# Ubiquitin-Related Modifier 1 Homolog and a Nanobody: Learning from Mutations

The target is a eukaryotic ubiquitin-related modifier 1 homolog, and the binder is a nanobody.

Target sequence: MTTLELQFGGGLEALFSHKKQMEVRVPDESVRTIKDLIEYIRTTLIRERHDMFISQGTLRPGILVLVNDVDWELVDAREYVLKEGDHISFISTLHGG

Starting nanobody sequence: EVQLVESGGGLVQPGGSLRLSCAASGRTLSDYYLAWFRQAPGQEREFVAGIIWSVGFTLYADSVRGRFTNSRDNSKNTLYLQMNSLRAEDTAVYYCAARLLRGGGSYRDENYFDYWGQGTLVTVSS

The two are predicted to dock like this:
């Protein structure tokens, strides 16, 4: 089990009953990387309007991903290996309204 | 080309409040991330709070979470920091800074910020 702190913003919090932040524990054998985490969020935490998060099998364009407040592109993006206590943020930046 | 001017600093007793302002000019801020940093004497500059301008999403240092509120007025191109429950350790020069949102890197590391104000002094003393 890996414990993570997830943040959602830019309107994405609507998918999570307007929770902007939540602590989750994920099975570390099946949820190892951010790629796996995105799928876990899609299947386990989102109940409706999945297209706000996933588009054509990948994270919707315009969602900024931060790993411990660093742009995920600096830390291997989808292949980043999750660590205990990681802060992972998903912020939609193209939702002007 | 972004110009930043801080104001609102002053002397305040512990437990008091201040509101800092950072007026921005030169460019529309829709592609920018703005932040407050502070520097106490003899210490490195440290992140306080940041905001994604276009959507108003905020990040806070743990030391100020729950006491400080970062906000912006899009029509006036002004960033605000409402500081409540001030403590002696909040004494510092406070700086407003800006960077492109999509420039990569850290949103808490001063080295990724391209534009800086001159700073405004906040002194918390009894």
């Amino acid at each position: 089990m890996t414990t993570l702190e997830l943040q959602f913003g830019g309107g994405l919090e609507a998918l999570f009953s307007h929770k902007k932040q939540m602590e989750v524990r994920v099975p570390d054998e099946s949820v190892r990387t951010i790629k796996d985490l995105i799928e876990y969020i899609r299947t386990t935490l989102i109940r409706e309007r999945h297209d706000m998060f996933i588009s054509q099998g990948t994270l919707r364009p315009g969602i900024l991903v931060l790993v411990n407040d660093v742009d995920w592109e600096l830390v291997d993006a989808r292949e980043y290996v999750l660590k205990e206590g990681d802060h992972i943020s998903f912020i939609s930046t193209l939702h002007g309204g | 080309e972004v110009q930043l001017v801080e104001s609102g600093g002053g002397l305040v007793q512990p437990g008091g409040s201040l509101r800092l302002s950072c007026a921005a000019s030169g460019r529309t801020l829709s592609d920018y991330y703005l932040a407050w940093f502070r520097q106490a004497p003899g210490q490195e500059r440290e992140f306080v709070a940041g905001i994604i301008w276009s959507v108003g999403f905020t990040l806070y240092a743990d030391s100020v979470r729950g006491r400080f509120t970062n906000s912006r007025d899009n029509s006036k191109n002004t960033l605000y920091l409402q500081m409540n429950s001030l403590r002696a350790e909040d004494t510092a020069v406070y700086y407003c800074a800006a960077r492109l949102l999509r420039g990569g890197g850290s949103y808490r590391d001063e080295n990724y910020f391209d534009y800086w104000g001159q700073g405004t002094l906040v002194t918390v003393s009894s």

Every structure and every effect on binding below is a computed estimate, not a laboratory result; residues are numbered sequentially along each chain.

## Tyr107Leu + Arg108Lys

Both mutations sit in the nanobody's CDR3. Tyr107 packs on the target's Leu66 and Asp71 and pairs backbone to backbone with Asp69. Arg108 packs on Asp69 and forms a salt bridge with it. What happens when the first becomes leucine and the second lysine?

Prediction: the design outperforms the starting nanobody in silico and becomes the template. Leu107 keeps Leu66 and the backbone pairing but leaves Asp71, while Lys108 keeps its salt bridge. Nearby, the binder's Arg102 gains a salt bridge with the target's Asp71 and gives up a hydrogen bond to the backbone of Gly62. That new pairing of opposite charges may help, though the two mutations cannot be credited separately.

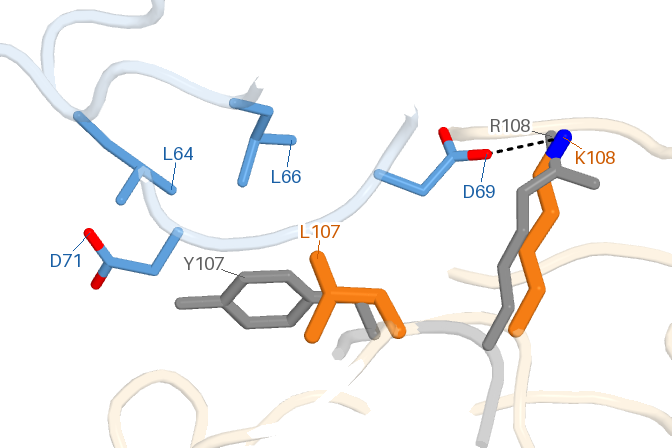
Tyr107Leu + Arg108Lys beside target residues Leu64, Leu66, Asp69 and Asp71, with old side chains in gray, new ones in orange and the target's residues in blue. The close-ups each come from a single predicted structure, whose polar contacts are dashed; the text follows the consensus of the predictions, so the two can differ.

## Phe57Leu

Phe57, in CDR2, packs on the target's Gln7, Gly9 and Ile91. Leucine is also hydrophobic, but smaller and not aromatic. How does it compare?

Prediction: this design is predicted to bind more weakly, so the template stays. Leu57 still packs on Gly9 and Ile91 but no longer reaches Gln7. The smaller side chain probably covers less of this surface.

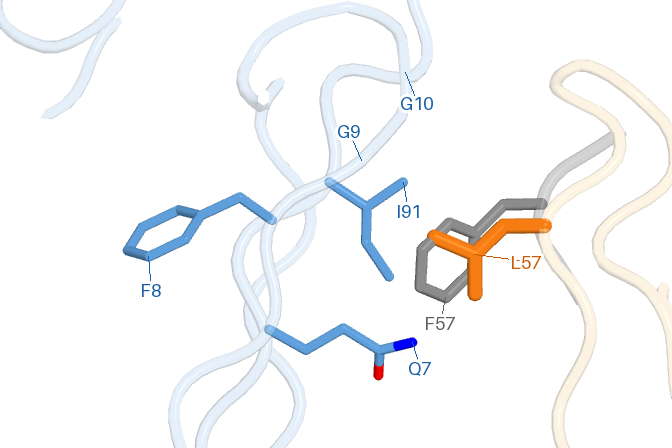
Phe57Leu with target residues Gln7, Phe8, Gly9, Gly10 and Ile91.

## Leu59Thr + Leu107Trp

The template's Leu59, in CDR2, lightly touches the target's Gln7 and Asp69. Its Leu107, in CDR3, packs on Leu66 and shares the backbone pairing with Asp69. What follows from a small polar residue at 59 and a large aromatic one at 107?

Prediction: the predicted effect is negative, and large; the template is unchanged. Thr59 has no lasting contact with the target. Trp107 keeps the backbone pairing and packs on both Leu64 and Leu66, yet that broader contact does not rescue the design. Either mutation, or both, could be responsible.

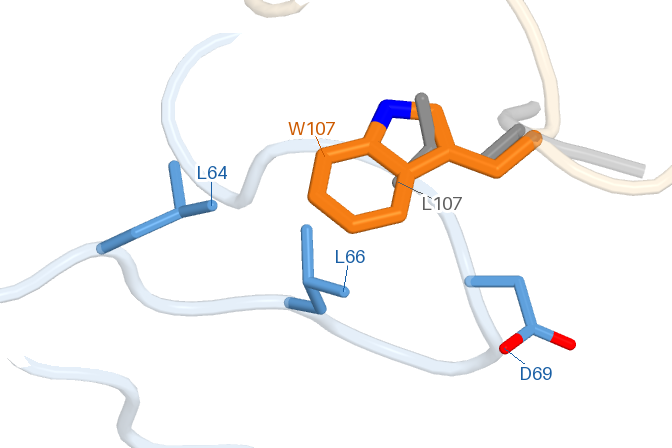
Leu107Trp, one of this design's two mutations, with target residues Leu64, Leu66 and Asp69.

## Ser106Arg

Ser106, in CDR3, lightly touches the target's Asp69 and Val70. Arginine is much longer and positively charged. Does the template gain or lose by it?

Prediction: the design underperforms the template in silico and is set aside. Arg106 packs on the target's Val70 and Leu74, and the binder's Gly105 gains a backbone pairing with Asp71. Meanwhile Arg102 loses both its packing on Leu64 and its salt bridge with Asp71. Losing that charge pair may outweigh the new contacts.

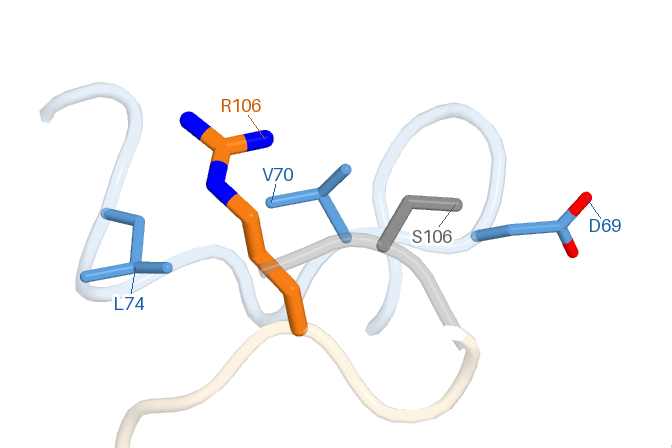
Ser106Arg with target residues Asp69, Val70 and Leu74.

## Arg102Ala

In the template, CDR3 residue Arg102 packs on the target's Leu64 and forms a salt bridge with Asp71. Alanine is short and uncharged. How much does the position matter?

Prediction: the design is predicted to bind far more weakly, and the template remains. The model does not place Ala102 reliably, so its new contacts cannot be read. Still, alanine cannot form a salt bridge, which likely explains part of the drop.

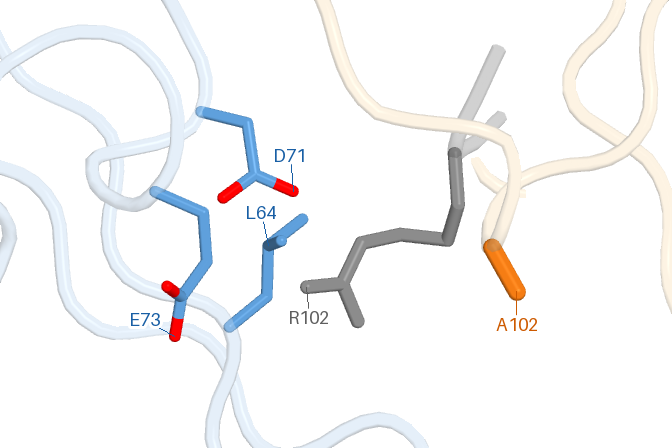
Arg102Ala with target residues Leu64, Asp71 and Glu73.

## Phe57Met + Arg102Trp

Here Phe57, which packs on the target's Gln7, Gly9 and Ile91, becomes methionine. Arg102, which packs on Leu64 and bridges to Asp71, becomes tryptophan. Can two other hydrophobic side chains serve?

Prediction: this design falls far below the template in silico and is not carried forward. Neither new side chain has a dependable modelled position. Tryptophan is bulky but carries no charge to offer Asp71, a plausible part of the loss; the share due to Met57 is unknown.

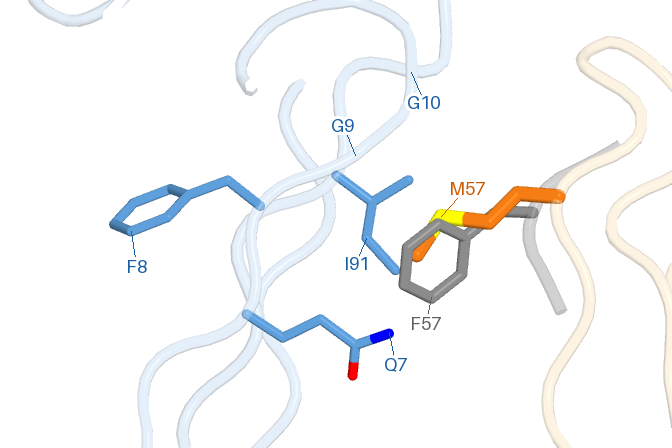
Phe57Met, one of this design's two mutations, with target residues Gln7, Phe8, Gly9, Gly10 and Ile91.

## Val55Ala

Val55, in CDR2, packs on the target's Thr93. Alanine trims the side chain while leaving it nonpolar. What does the smaller residue do?

Prediction: the predicted effect is positive, and this design becomes the template. Ala55 makes only light contact with the target's Gly10, Ile91 and Ser92. Those contacts do not explain the gain; they suggest only that valine's extra bulk is not needed here.

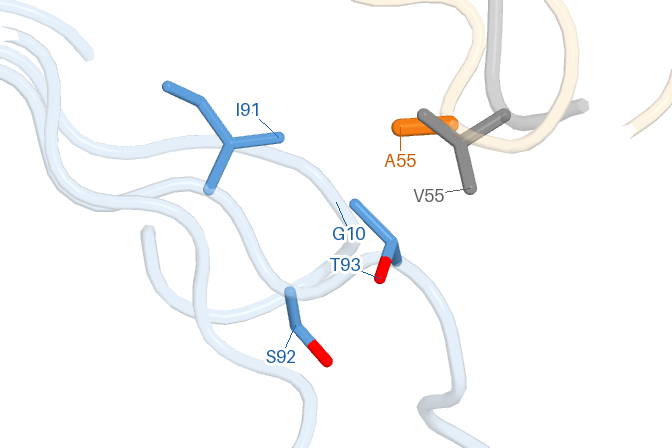
Val55Ala with target residues Gly10, Ile91, Ser92 and Thr93.

## Phe57Gln + Arg102Ile

With Ala55 now in the template, Phe57 still packs on the target's Gln7, Gly9 and Ile91, and Arg102 still packs on Leu64 and bridges to Asp71. Glutamine brings polarity to 57, and isoleucine brings a hydrophobic side chain to 102. How do they fare together?

Prediction: they are expected to weaken binding greatly, and the template holds. No reliable placement emerges for either residue. Isoleucine cannot replace arginine's charge opposite Asp71, but the pair leaves the effect of Gln57 unresolved.

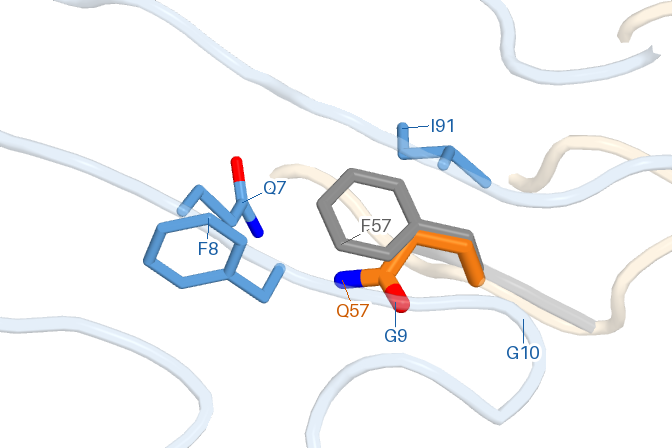
Phe57Gln, one of this design's two mutations, with target residues Gln7, Phe8, Gly9, Gly10 and Ile91.

## Ser54Leu

Ser54, in CDR2, lightly touches the target's Thr93. Leucine offers more surface, all of it hydrophobic. Is that a useful trade?

Prediction: the design underperforms the template in silico, so Ser54 is kept. Leu54 does pack more fully on Thr93. The contacts alone do not account for the decline, although a hydrophobic side chain may be a poor match for threonine's polar group.

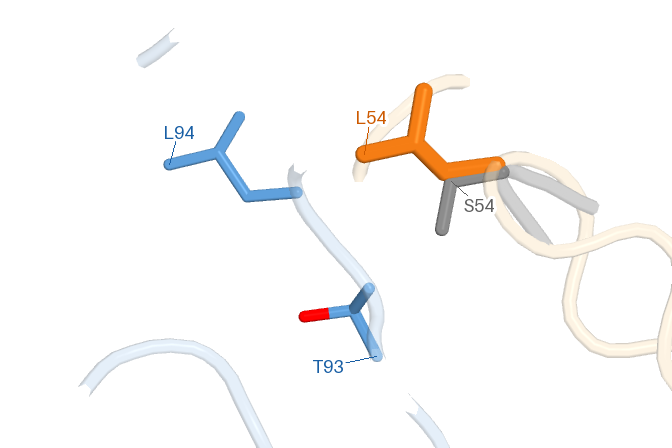
Ser54Leu with target residues Thr93 and Leu94.

## Arg102Leu + Leu107Ala

Arg102 packs on the target's Leu64 and bridges to Asp71; Leu107 packs on Leu66 and pairs through its backbone with Asp69. Leucine replaces the first, alanine the second. What remains of the interface?

Prediction: binding is predicted to be far weaker, and the template is retained. Neither replacement is positioned with confidence. The missing positive charge at 102 is one likely factor, but the smaller side chain at 107 may contribute too.

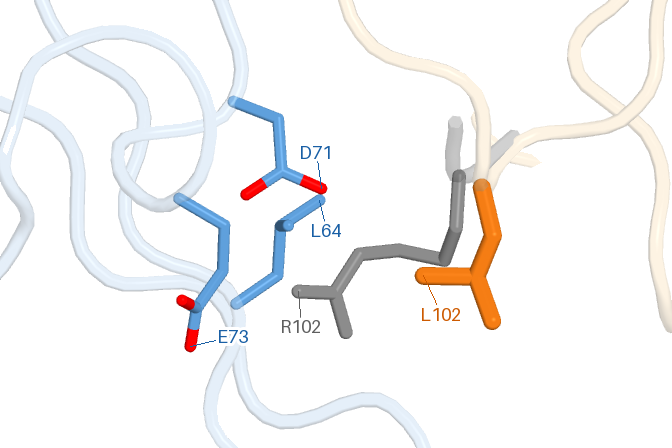
Arg102Leu, one of this design's two mutations, laid onto the earlier design's pose with target residues Leu64, Asp71 and Glu73.

## Ser106Val

Ser106 lightly touches the target's Asp69 and Val70. Valine is hydrophobic, like Val70 itself. Does like suit like?

Prediction: the predicted effect is strongly negative, and the template stands. Val106 does pack on the target's Val70. However, Arg102 exchanges its salt bridge with Asp71 for a hydrogen bond to the backbone of Ile63, and Leu107 loses its backbone pairing with Asp69. The local gain probably cannot offset these losses.

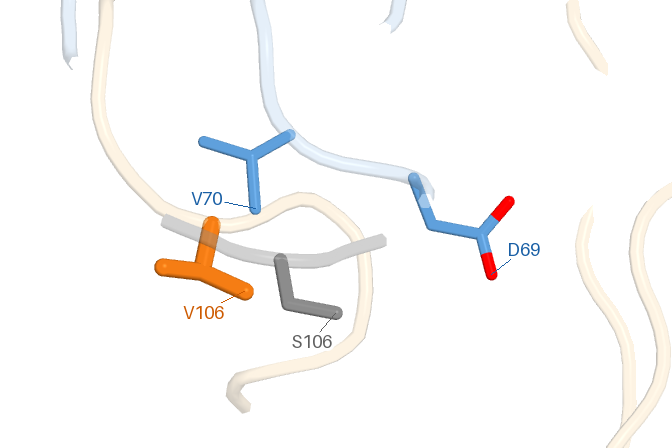
Ser106Val with target residues Asp69 and Val70.

## Ser106Arg, with Ala55 in the Template

Arginine returns at position 106, this time beside Ala55 rather than Val55. Ser106 again starts with light contacts to the target's Asp69 and Val70. Does the changed background alter the result?

Prediction: the design is far behind the template in silico, which therefore stays. Arg106 only lightly touches the target's Val70 and Leu74. Gly105 gains a backbone pairing with Asp71, but Arg102 again loses Leu64 and its salt bridge with Asp71, the likeliest cost.

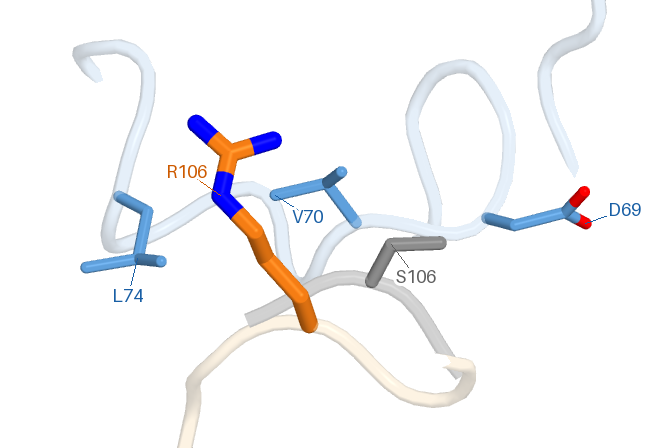
Ser106Arg in the Ala55 template, with target residues Asp69, Val70 and Leu74.

## Leu101Ile + Ser106Ile

Leu101, in CDR3, packs on the target's Leu64, while Ser106 lightly touches Asp69 and Val70. Isoleucine now takes both places. What does this pair do?

Prediction: the design is predicted to bind much more weakly and is dropped. Ile101 still packs on Leu64, and Ile106 packs on Val70. Arg102, though, loses its contact with Leu64 and its salt bridge with Asp71. That loss may matter most, but the pair does not show which mutation causes it.

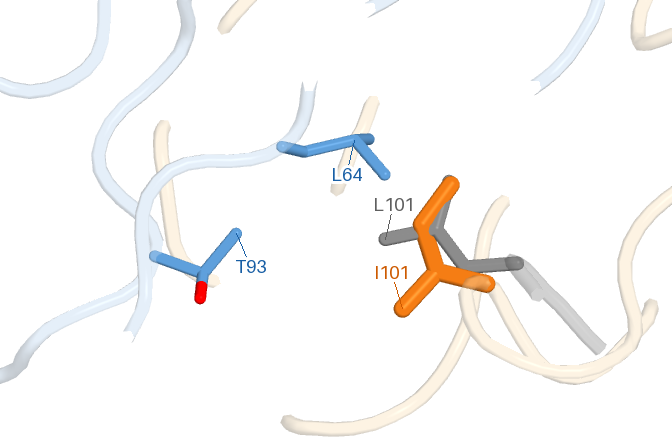
Leu101Ile, one of this design's two mutations, with target residues Leu64 and Thr93.

## Arg102Leu + Ser106Met

Arg102 holds the target's Leu64 and Asp71, and Ser106 lightly touches Asp69 and Val70. Leucine and methionine make both positions hydrophobic. Where does this lead?

Prediction: a large loss of binding is expected, leaving the template in place. The model gives no trustworthy placement for either side chain. Losing the charge opposite Asp71 is again a reasonable suspect, with the part played by Met106 unknown.

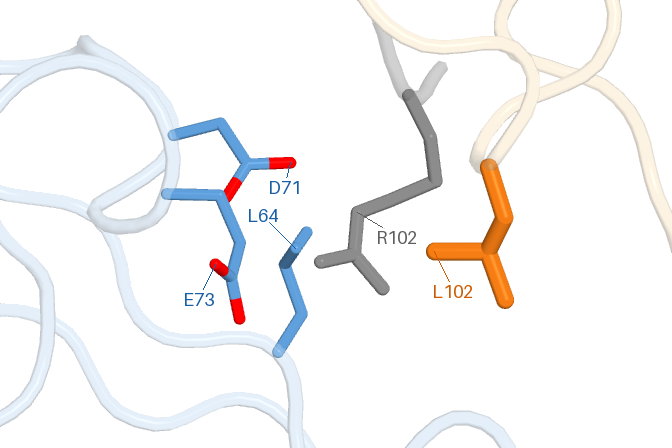
Arg102Leu, one of this design's two mutations, with target residues Leu64, Asp71 and Glu73.

## Ser106Lys

Lysine is long, flexible and positively charged. It replaces Ser106 and its light contacts with the target's Asp69 and Val70. How does it perform?

Prediction: it underperforms the template by a wide margin in silico and goes no further. Lys106 packs on the target's Leu74, and Gly105 gains a backbone pairing with Asp71. Arg102 loses its salt bridge with that same aspartate, which may be the greater effect.

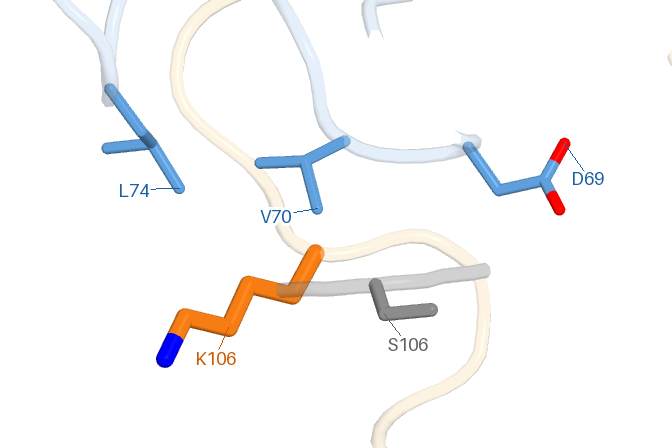
Ser106Lys with target residues Asp69, Val70 and Leu74.

## Leu101Ile

Now isoleucine appears at 101 alone, replacing a leucine that packs on the target's Leu64. The two side chains have the same atoms in a different arrangement. Does the shape matter?

Prediction: binding is predicted to be weaker, and the template keeps Leu101. Ile101 still packs on Leu64, and Arg102 even gains packing on Asp71. The listed contacts therefore do not explain the result.

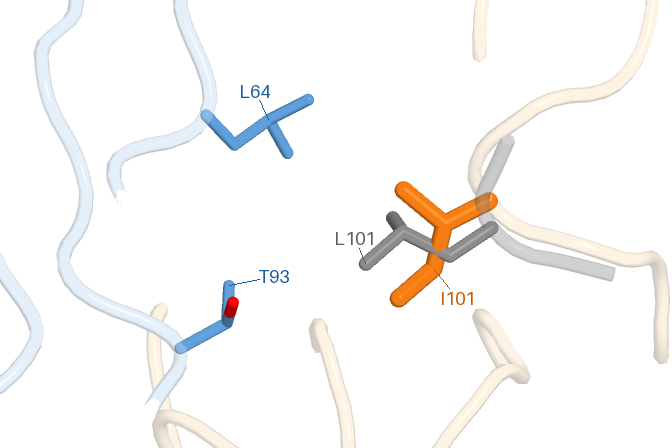
Leu101Ile with target residues Leu64 and Thr93.

## Gly104Gln

Gly104, in CDR3, has no side chain and lightly touches the target's Leu74. Glutamine adds a polar, uncharged one. What does it bring?

Prediction: the design outperforms the template in silico and replaces it. Gln104 lightly touches the target's Val70, Asp71 and Leu74, and the backbone of neighboring Gly103 gains a hydrogen bond to Asp71. The added polar contact may contribute to the improvement.

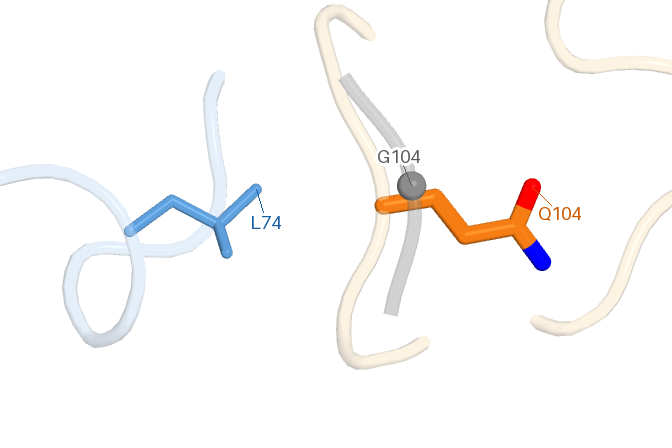
Gly104Gln with target residue Leu74.

## The Final Design

This last template is the best design overall. It carries Val55Ala, Gly104Gln, Tyr107Leu and Arg108Lys, and it is predicted to bind far more tightly than the starting nanobody.

Final nanobody sequence: EVQLVESGGGLVQPGGSLRLSCAASGRTLSDYYLAWFRQAPGQEREFVAGIIWSAGFTLYADSVRGRFTNSRDNSKNTLYLQMNSLRAEDTAVYYCAARLLRGQGSLKDENYFDYWGQGTLVTVSS

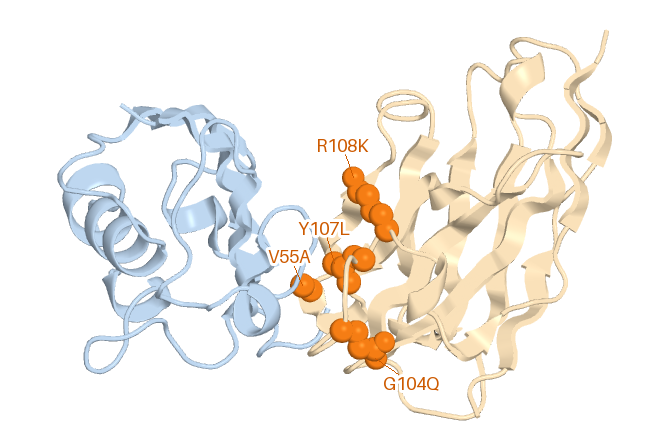
The whole final complex, with the target in pale blue, the binder in pale orange and the side chains that differ from the start as orange spheres.

## What This Target Wants from a Binder

The predictions favor a CDR3 that meets the target's Leu64 and Leu66 with hydrophobic side chains and its Asp69 and Asp71 with positive ones. Arg102 is central: alanine alone is far worse, and every design with another uncharged residue there also fails badly, though always alongside a second mutation. Lys108 keeps a salt bridge with Asp69. Leucine suits position 107, but its benefit over tyrosine was seen only together with Lys108, and tryptophan and alanine were tried only in pairs. At 101, leucine is preferred to isoleucine.

Position 106 favors small, polar serine. Arginine, lysine and valine each do worse alone, and each disrupts the salt bridge between Arg102 and Asp71. New contacts at 106 are therefore a poor guide by themselves. At 104, glutamine is preferred to glycine.

In CDR2, Phe57 covers the target's Gln7, Gly9 and Ile91, and leucine is a weaker substitute; methionine and glutamine remain unresolved because Arg102 changed with them. Ile52 packs on Ile91 but was never varied. The predictions also favor small residues near Thr93: alanine over valine at 55, and serine over leucine at 54. Leu59 is best kept for now, since its replacement was tested only in a pair.

The main things to avoid are removing the charge at 102 and adding bulk at 106.